Our target is a protein N-acetyltransferase of the RimJ/RimL family, from Arachidicoccus.

The target sequence, whose residues carry no prefix: MAASIPFILVPFGQGDYADFRLLTQSDRVMEMITGSALSEAESKVHFEKVLQQNSIAPGFGNFKIINEQNQEFIGLAKLVLETADDKEVEIGFMLTESYQGKGIATEATRRLLETAGAQKTLTRVKAILDPQNKASRKILVGAGFVSEFVGEIDGLPGEVMSLLL

The starting antibody Fv, with heavy (H:) and light (L:) chains each numbered sequentially: VH: QVQLVQSGAEVKKPGSSVKVSCKASGGTFGRSYVSWVRQAPGQGLEWMGGINFLYGKTNYAQKFQGRVTITADESTSTAYMELSSLRSEDTAVYYCARKLGHFFESFFWGQGTLVTVSS VL: DIQMTQSPSSLSASVGDRVTITCRASQSVLSILNWYQQKPGKAPKLLIYAASSLQSGVPSRFSGSGSGTDFTLTISSLQPEDFATYYCQQTLSTPLTFGQGTKVEIK

Predicted structure:
């Protein structure tokens, strides 16, 4: 398998809940995140946060990953600031099951890291994940992230990984 | 619409036990950690213990070790905290609080349950 | 156990004032620290998670900073609804300890 599927990153907008729900309704997608699919009510709460994070700065927030050839929804990639002048940014991704294992999250990570590297105020990128999420962890290690902490975070298995810019 | 709903207030005698429930309404516990936190009248917040729903493992603050038992029922999305050998200084509001995973910031608190211990 | 020490234990301030509350951990908690607001008779409300991340629906006048052992909650322009008690909590390591609280009162 040599070529990645061509895709674009498009910010989530108010009309995109149905795409977001494709992720949160899936036990398989949510297994290493929440353990199981979210209820409709919980999914809507998180979608509101997804939209809020897009208002901080251009080029940052939560993005749809869209198959460029057929316009199919692939998943979510995030590059989230809490304020426009933050020194750190959080990266993350979730793909629908059919698009996993195809190099898409790896390439999305590379593009988001280019965006982060171009922002003069940023010095670090971080990710927080379950250490047993081996697929995500492998992508982050391959991108040059190092582990800062492994243990319990908020009482749950957690790992903080980071990359200096 | 997602809420943690706790059982009602209780009045207990010294030496007895109380069991407080905390049910997720409109959501699920999933990969959650549920904490139990109490607050005596006029006092600060005190963490008592918690349970990791992923592995069913509990942690207890040393002060409560041997008196508190925290359990969960995944089928009903309910966590329980039982405190035994009650004393008057256990009079407090007891809260449950939930954190769900690390990708989404999903922090919810129950409304609190007043437990009064008096003779 | 990681002890969390808040300062001050209480303060008086006027509407419009800048308020700063500090929290010190007895050992590093990285940035795994929350700030809560609590009004009488109500459950605590999360304001800030991960030291500096603003919870959804919390006004932008609230901000958090710090890492390691020293953390700060700032209210840039105090409003009437901000008179409450504020708590920090570390969640890196059980027991998930709280600071003793800081009561913010109207002057």
């Amino acid at each position: 398998m040599a070529a990645s599927i061509p895709f674009i990153l498009v910010p989530f907008g108010q009309g995109d809940y149905a795409d977001f729900r494709l992720l949160t309704q899936s036990d398989r997608v949510m297994e290493m995140i929440t353990g199981s699919a979210l209820s409709e009510a919980e999914s809507k709460v998180h979608f509101e946060k997804v939209l809020q994070q897009n208002s901080i700065a251009p080029g940052f927030g939560n993005f749809k990953i869209i198959n460029e050839q057929n316009q199919e929804f692939i998943g979510l990639a995030k590059l989230v600031l809490e304020t426009a002048d933050d020194k750190e940014v959080e990266i993350g991704f979730m793909l629908t099951e059919s698009y996993q294992g195809k190099g898409i999250a790896t390439e999305a990570t590379r593009r988001l890291l280019e965006t982060a590297g171009a922002q003069k105020t940023l010095t670090r990128v971080k990710a927080i994940l379950d250490p047993q999420n081996k697929a995500s962890r492998k992508i982050l290690v391959g991108a040059g992230f190092v582990s800062e902490f492994v243990g319990e975070i908020d009482g749950l298995p957690g790992e903080v990984m980071s990359l200096l810019l | 619409q997602v809420q943690l709903v706790q059982s009602g207030a209780e009045v207990k005698k010294p030496g007895s036990s109380v069991k407080v429930s905390c049910k997720a309404s409109g959501g699920t516990f999933g990969r959650s950690y549920v904490s139990w936190v109490r607050q005596a009248p006029g006092q600060g917040l005190e963490w008592m213990g918690g349970i990791n729903f992923l592995y069913g493992k509990t942690n207890y603050a040393q002060k409560f070790q041997g008196r508190v038992t925290i359990t969960a029922d995944e089928s009903t999305s309910t966590a329980y905290m039982e405190l035994s050998s009650l004393r008057s200084e256990d009079t407090a509001v007891y809260y449950c609080a939930r954190k769900l995973g690390h990708f989404f910031e999903s922090f919810f608190w129950g409304q609190g349950t007043l437990v009064t211990v008096s003779s | 156990d990681i002890q969390m020490t808040q300062s001050p234990s209480s303060l008086s301030a006027s509407v419009g004032d800048r308020v700063t509350i500090t929290c010190r951990a007895s050992q590093s908690v990285l940035s795994i620290l929350n700030w809560y607001q609590q009004k009488p008779g109500k459950a605590p409300k999360l304001l800030i998670y991960a030291a500096s991340s603003l919870q959804s629906g919390v006004p932008s006048r609230f901000s958090g900073s710090g890492s390691g052992t020293d953390f700060t909650l700032t209210i840039s322009s105090l409003q009437p609804e901000d008179f409450a008690t504020y708590y920090c909590q570390q969640t890196l390591s059980t027991p998930l300890t709280f600071g003793q609280g800081t009561k913010v009162e109207i002057k």

Nothing here has been measured: every structure and every effect on binding is a model's prediction.

## Mutant 1: heavy position 103

We begin in CDR-H3 with H:Phe103Asp. The phenylalanine lies against target Ile33, Leu76, Lys78, Gly92, Phe93 and Met94, and its backbone hydrogen-bonds to Lys78. The predicted effect on binding, judged against the starting design, is a reduction. The model cannot place this mutant reliably, but a small, charged side chain is probably a poor substitute for a ring in such a nonpolar pocket. The starting design remains our parent.

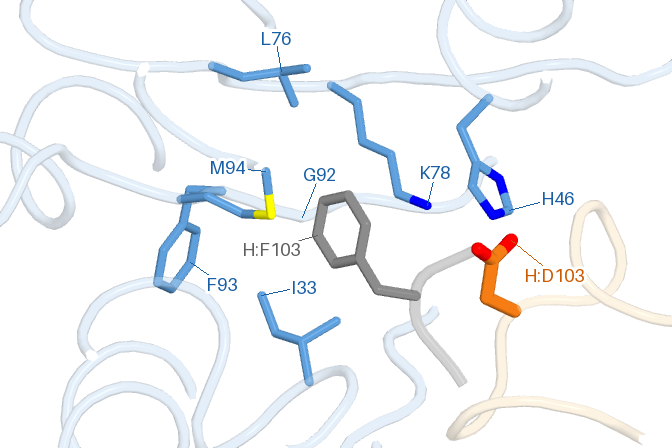
H:Phe103Asp laid onto the parent's pose near target Ile33, Leu76, Lys78 and Met94, with the old side chain gray, the new one orange and target residues blue. Each close-up shows one of several predicted models, with close polar atoms joined by dashes; the text goes by what most predictions agree on, which may be fewer bonds.

## Mutant 2: light position 32

Now take L:Ile32Met, in CDR-L1, where the isoleucine meets target Ile153. Taken alone, this change is predicted to leave the antibody binding less tightly than the parent. Methionine still reaches Ile153, and L:Leu96 gains contact with Asp154, so the contacts do not explain the loss. Perhaps the stiffer, branched side chain fits better. We keep isoleucine.

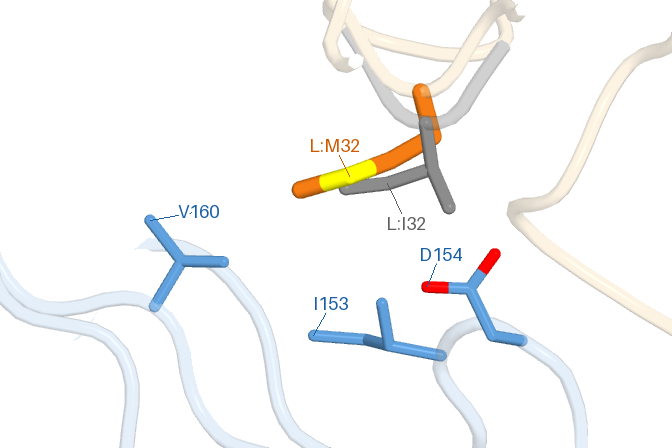
L:Ile32Met with target Ile153, Asp154 and Val160.

## Mutant 3: heavy 100 and light 92

H:Leu100Glu/L:Leu92Phe alters both third loops. The heavy-chain leucine touches target Thr34, and the light-chain leucine touches Phe149. The modeling suggests that the pair greatly loosens binding relative to the parent. No dependable complex emerges. Glutamate may be repelled by nearby Glu42, or the larger ring may crowd Phe149; we cannot separate the two, and neither is kept.

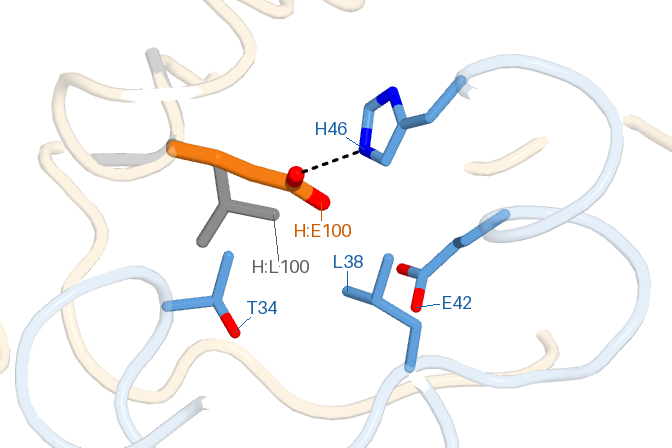
H:Leu100Glu with target Thr34, Leu38, Glu42 and His46.

## Mutant 4: heavy position 105

Next comes H:Glu105Pro, at a CDR-H3 position with no consistent target contact. By prediction, this mutant should bind more avidly than the parent. The proline only grazes His46, while H:Arg31 loses Ile33 and H:Phe104 loses Met30 and Ile33, so added contact is hardly the explanation. Proline may steady the loop, and removing a negative charge may help beside a helix carrying Glu42 and Glu48. This becomes the parent.

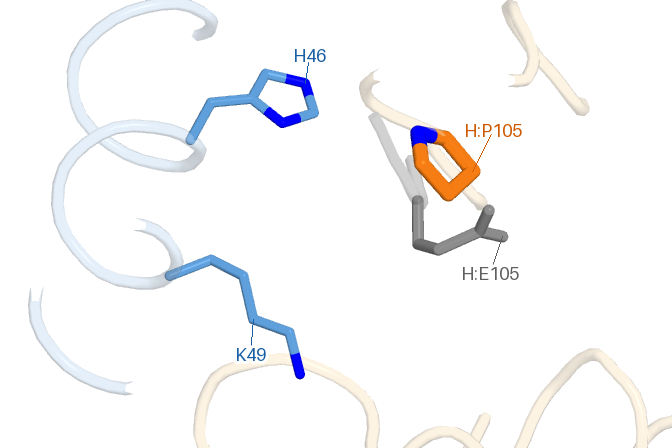
H:Glu105Pro with target His46 and Lys49.

## Mutant 5: heavy position 100

With H:Leu100Tyr, we return to the leucine resting on target Thr34. The antibody bearing tyrosine is predicted to engage the target about as tightly as the parent does. The ring keeps Thr34, extends to Leu38 and Glu42, and hydrogen-bonds to Glu42. There is evidently room, but the new bond may only repay the cost of stripping water from polar groups. Leucine stays.

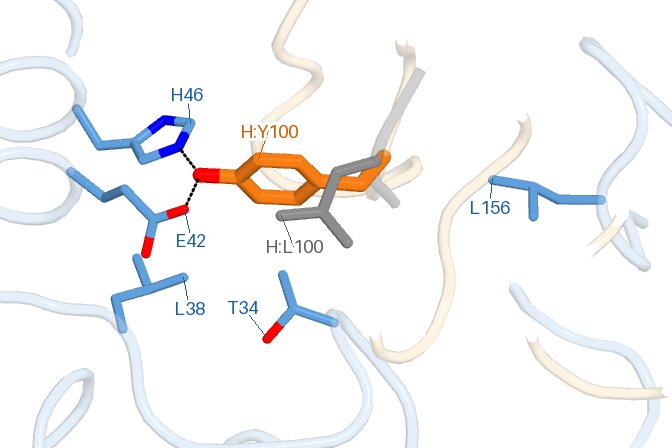
H:Leu100Tyr with target Thr34, Leu38 and Glu42.

## Mutant 6: heavy 104 and light 56

Consider H:Phe104Gly/L:Ser56Tyr. The CDR-H3 phenylalanine nestles against target Phe20, His46 and Met94, and the CDR-L2 serine touches Lys49. Once both changes are in, predicted affinity is lower. Glycine merely brushes His46, and the tyrosine meets Val45 and Glu48. H:Phe103 gains Phe20 and His46 but gives up Leu76 and Lys78, as though sliding toward the vacancy. Losing the ring is a plausible cause, although the tyrosine could contribute. The parent stands.

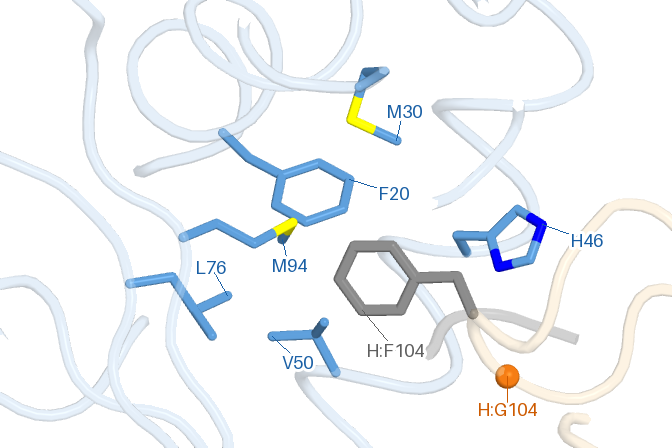
H:Phe104Gly with target Phe20, His46 and Met94.

## Mutant 7: heavy position 31

H:Arg31Leu takes us to CDR-H1. The arginine forms a salt bridge with target Asp130, hydrogen-bonds to the Glu31 backbone, and lies along Met32, Thr34 and Gly35, pairing backbones with Thr34. Against the parent, the computed effect on binding is a reduction. Leucine preserves the Thr34 and Gly35 contacts but loses the rest. This spot seems to need arginine's reach and charge, so we retain it.

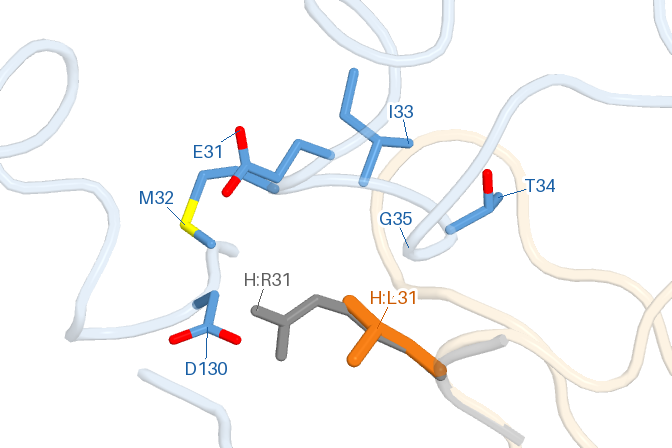
H:Arg31Leu with target Glu31, Met32, Thr34, Gly35 and Asp130.

## Mutant 8: light position 30

L:Leu30Arg replaces a CDR-L1 leucine that leans on target Phe149. On its own, the model says, this change may well give tighter binding than the parent's. Arginine still touches Phe149. Elsewhere, L:Ile32 gains Phe149, H:Phe107 reaches Asp154, and L:Asn34 hydrogen-bonds to Asp154. A likely reading is that arginine's long stem preserves the packing while its tip suits the acidic surroundings, including Glu148. We carry it forward with H:Pro105.

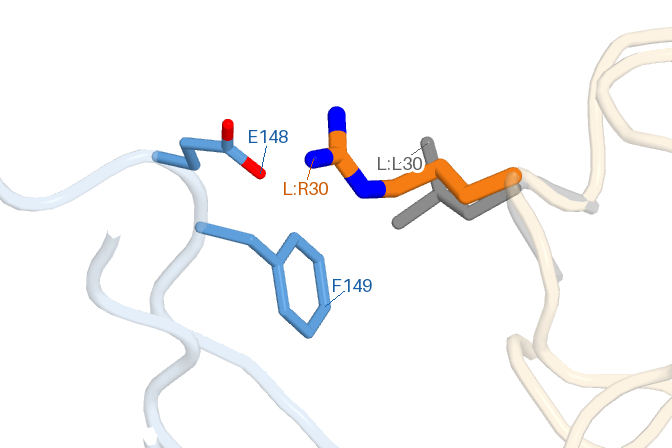
L:Leu30Arg with target Glu148 and Phe149.

## Mutant 9: heavy position 52

In CDR-H2 we have H:Asn52Ser, where the parent's asparagine only skims target Gly155, Leu156 and Pro157. The modeled complex suggests essentially no change in binding. Serine keeps a faint touch on Gly155, while H:Lys99 picks up Leu156 and H:Phe103 picks up Ile33. The asparagine apparently contributes little, so shortening it costs little. The parent is unchanged.

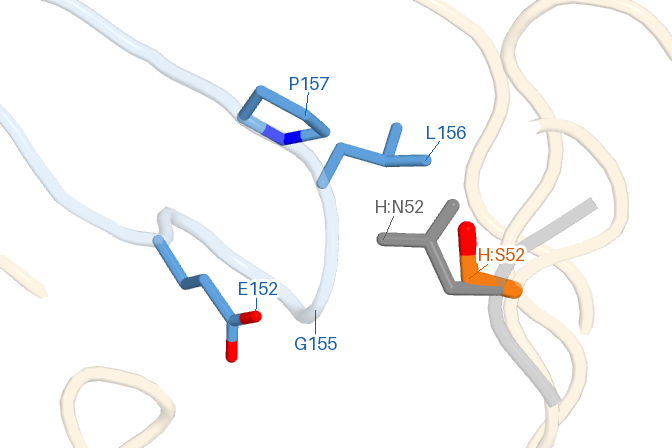
H:Asn52Ser with target Gly155, Leu156 and Pro157.

## Mutant 10: heavy position 103

H:Phe103Tyr adds a hydroxyl to the ring seated among target Leu76, Lys78, Gly92, Phe93 and Met94. This mutant is expected to bind less avidly than the parent. Tyrosine gains Ile33 and a hydrogen bond to the Phe93 backbone, but loses Leu76. Burying the hydroxyl may cost more than its bond returns. Together with the aspartate result, this suggests a pocket that prefers a nonpolar occupant. Phenylalanine stays.

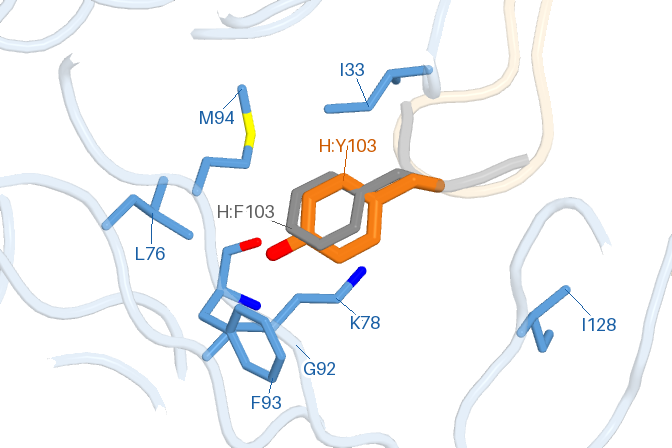
H:Phe103Tyr with target Ile33, Leu76, Lys78, Phe93 and Met94.

## Mutant 11: heavy 32 and light 30

H:Ser32Asn/L:Arg30Lys alters the first loop of each chain. The serine is in marginal contact with target Leu156, and the arginine rests on Phe149. The antibody bearing both changes is predicted to engage the target far less tightly than the parent does. Its position on the target is too uncertain to read. Asparagine might crowd its loop, or lysine might poorly mimic arginine's flat tip; this pair cannot tell us which. We discard both.

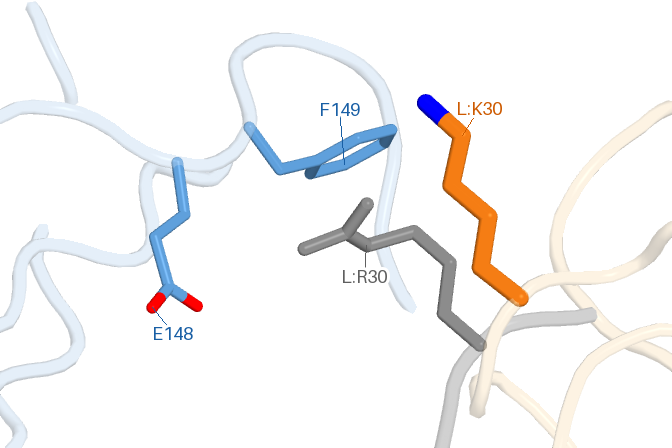
L:Arg30Lys with target Glu148 and Phe149.

## Mutant 12: heavy 52 and light 96

Here is H:Asn52Ser/L:Leu96Trp. The asparagine, recall, skims target Gly155, Leu156 and Pro157, while the CDR-L3 leucine makes no lasting contact. With these changes in the sequence, computed affinity is higher. Serine has no steady partner, but tryptophan settles against Asp154 and Gly155. The contacts gained in mutant 8 disappear. Since serine alone was neutral on this same parent, tryptophan probably supplies the gain, its broad ring spanning a gap that leucine leaves open. Both changes enter the parent.

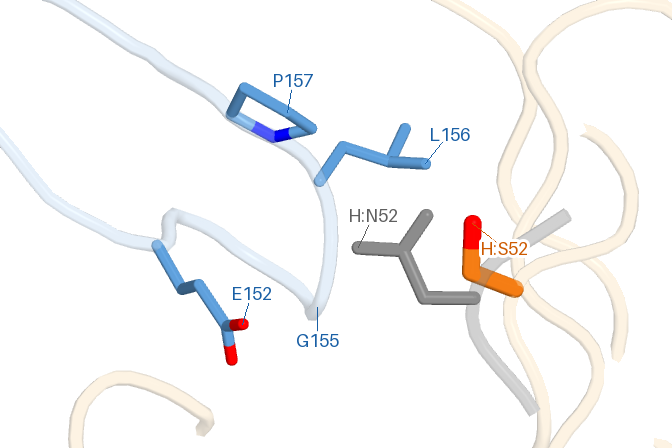
H:Asn52Ser with target Glu152, Gly155, Leu156 and Pro157.

## Mutant 13: heavy 104 and light 91

Now look at H:Phe104Leu/L:Thr91Arg. The phenylalanine contacts target Phe20, His46 and Met94, while the CDR-L3 threonine holds Asp154 through backbone and side-chain hydrogen bonds. The predicted effect, judged against the parent, is a large reduction in binding.

Leucine keeps His46 and Met94 but misses Phe20. Arginine trades threonine's hydrogen bonds for a salt bridge to Asp154. Other hydrogen bonds rearrange, L:Ile32 loses Ile153, and L:Arg30 loses the salt bridge it makes with Glu148 in the current parent. An underfilled pocket, crowding around Asp154, or both could be responsible. Neither change is kept.

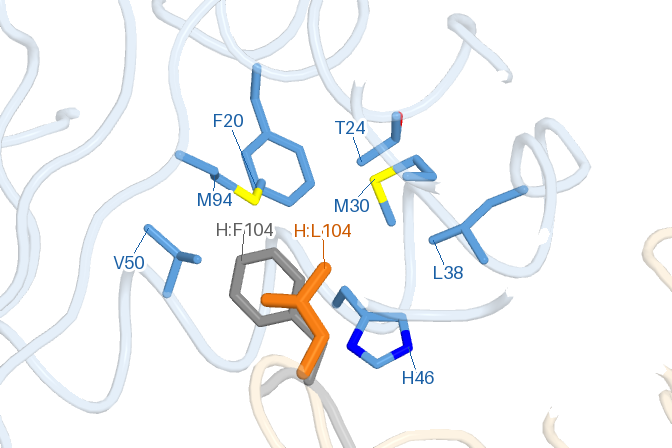
H:Phe104Leu with target Phe20, His46 and Met94.

## Mutant 14: heavy positions 101 and 102

H:Gly101Ser/H:His102Arg changes neighbors in CDR-H3. The glycine lightly brushes target Ile33, Thr34 and Leu156; the histidine sits among Ile128, Ile153 and Leu156 and hydrogen-bonds to the Pro157 backbone. Taken together, the changes are predicted to bind far more weakly than the parent.

Serine still brushes Ile33 and Thr34, and arginine keeps the Pro157 bond but exchanges Ile153 for Gly158. The hydrogen bonds from H:Phe103 to Lys78 and H:Ser106 to Glu42 vanish, though H:Thr28 gains one to Ser36. The loop may need glycine's flexibility, or the nonpolar niche may resist a long, charged side chain. We stay with the parent.

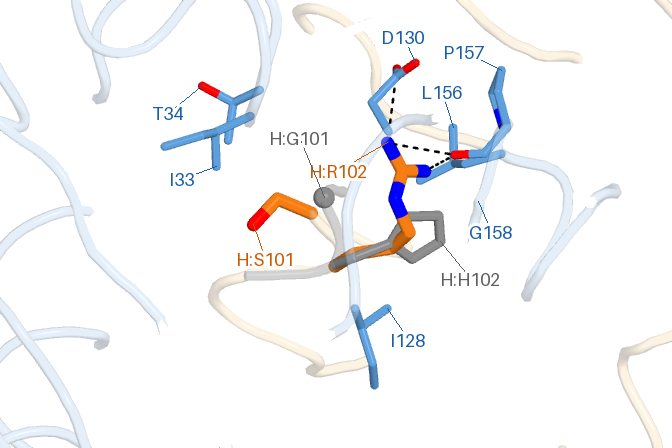
H:Gly101Ser/H:His102Arg with target Ile33, Thr34, Ile128, Leu156, Pro157 and Gly158.

## Mutant 15: heavy 105 and light 30

H:Pro105Glu/L:Arg30Leu restores two starting residues. The proline grazes target His46, and the arginine touches Phe149 and pairs with Glu148. The modeled complex suggests that this greatly loosens binding relative to the parent. Glutamate also grazes His46 and leucine keeps Phe149, but the Glu148 salt bridge goes, as does the H:Ser106 bond to Glu42. Contacts regained by H:Arg31 and H:Phe104 apparently cannot compensate. This agrees with the separate gains predicted for proline and arginine, and we keep both.

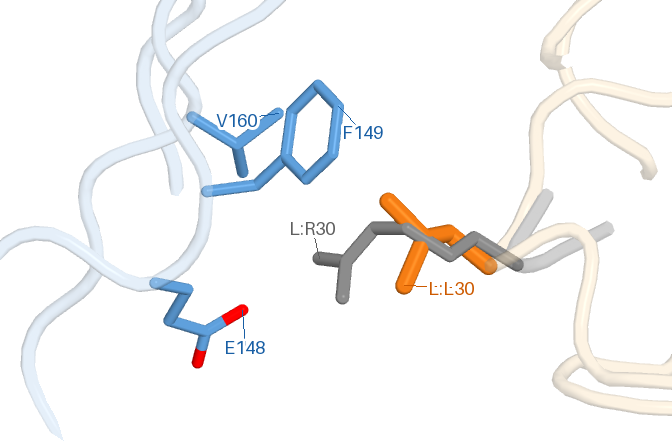
L:Arg30Leu with target Glu148, Phe149 and Val160.

## What this target wants

The best design is mutant 12, carrying H:Asn52Ser/H:Glu105Pro/L:Leu30Arg/L:Leu96Trp. It has a confidently modeled interface and is predicted to bind far better than the starting antibody.

Its sequence: VH: QVQLVQSGAEVKKPGSSVKVSCKASGGTFGRSYVSWVRQAPGQGLEWMGGISFLYGKTNYAQKFQGRVTITADESTSTAYMELSSLRSEDTAVYYCARKLGHFFPSFFWGQGTLVTVSS VL: DIQMTQSPSSLSASVGDRVTITCRASQSVRSILNWYQQKPGKAPKLLIYAASSLQSGVPSRFSGSGSGTDFTLTISSLQPEDFATYYCQQTLSTPWTFGQGTKVEIK

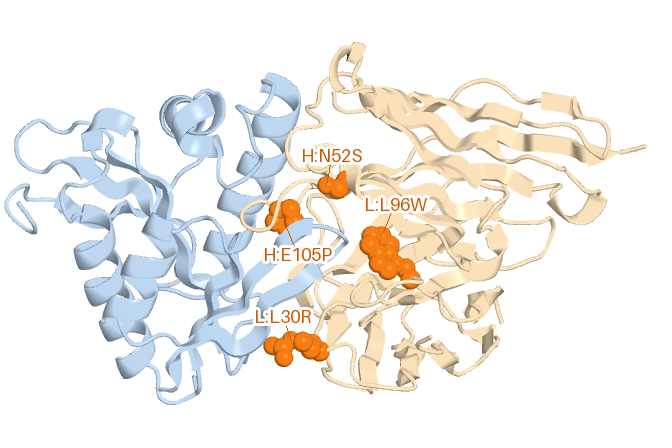
The whole final complex, with the target pale blue, the antibody pale orange and side chains that differ from the start as orange spheres.

At the center, the predictions favor a CDR-H3 that fills the target's nonpolar pockets: H:Phe103 against Leu76, Phe93 and Met94, and H:Phe104 against Phe20 and His46, followed by H:Pro105. Around it, they favor positive side chains facing acidic residues, notably H:Arg31 at Asp130 and L:Arg30 at Glu148; H:Arg98 at Glu42 and H:Lys99 at Asp154 fit that pattern but were never varied. Along target residues 153 to 155, they favor branched L:Ile32 and the broad ring of L:Trp96.

H:Gly101, H:His102, H:Phe104 and L:Thr91 look worth preserving, though each was changed only as part of a pair. There is latitude for asparagine or serine at H:52, and leucine or tyrosine at H:100. The predictions argue against polar groups at H:103, glutamate at H:105, and leucine in place of the arginines at H:31 and L:30. They also caution against assuming that an added hydrogen bond means tighter binding.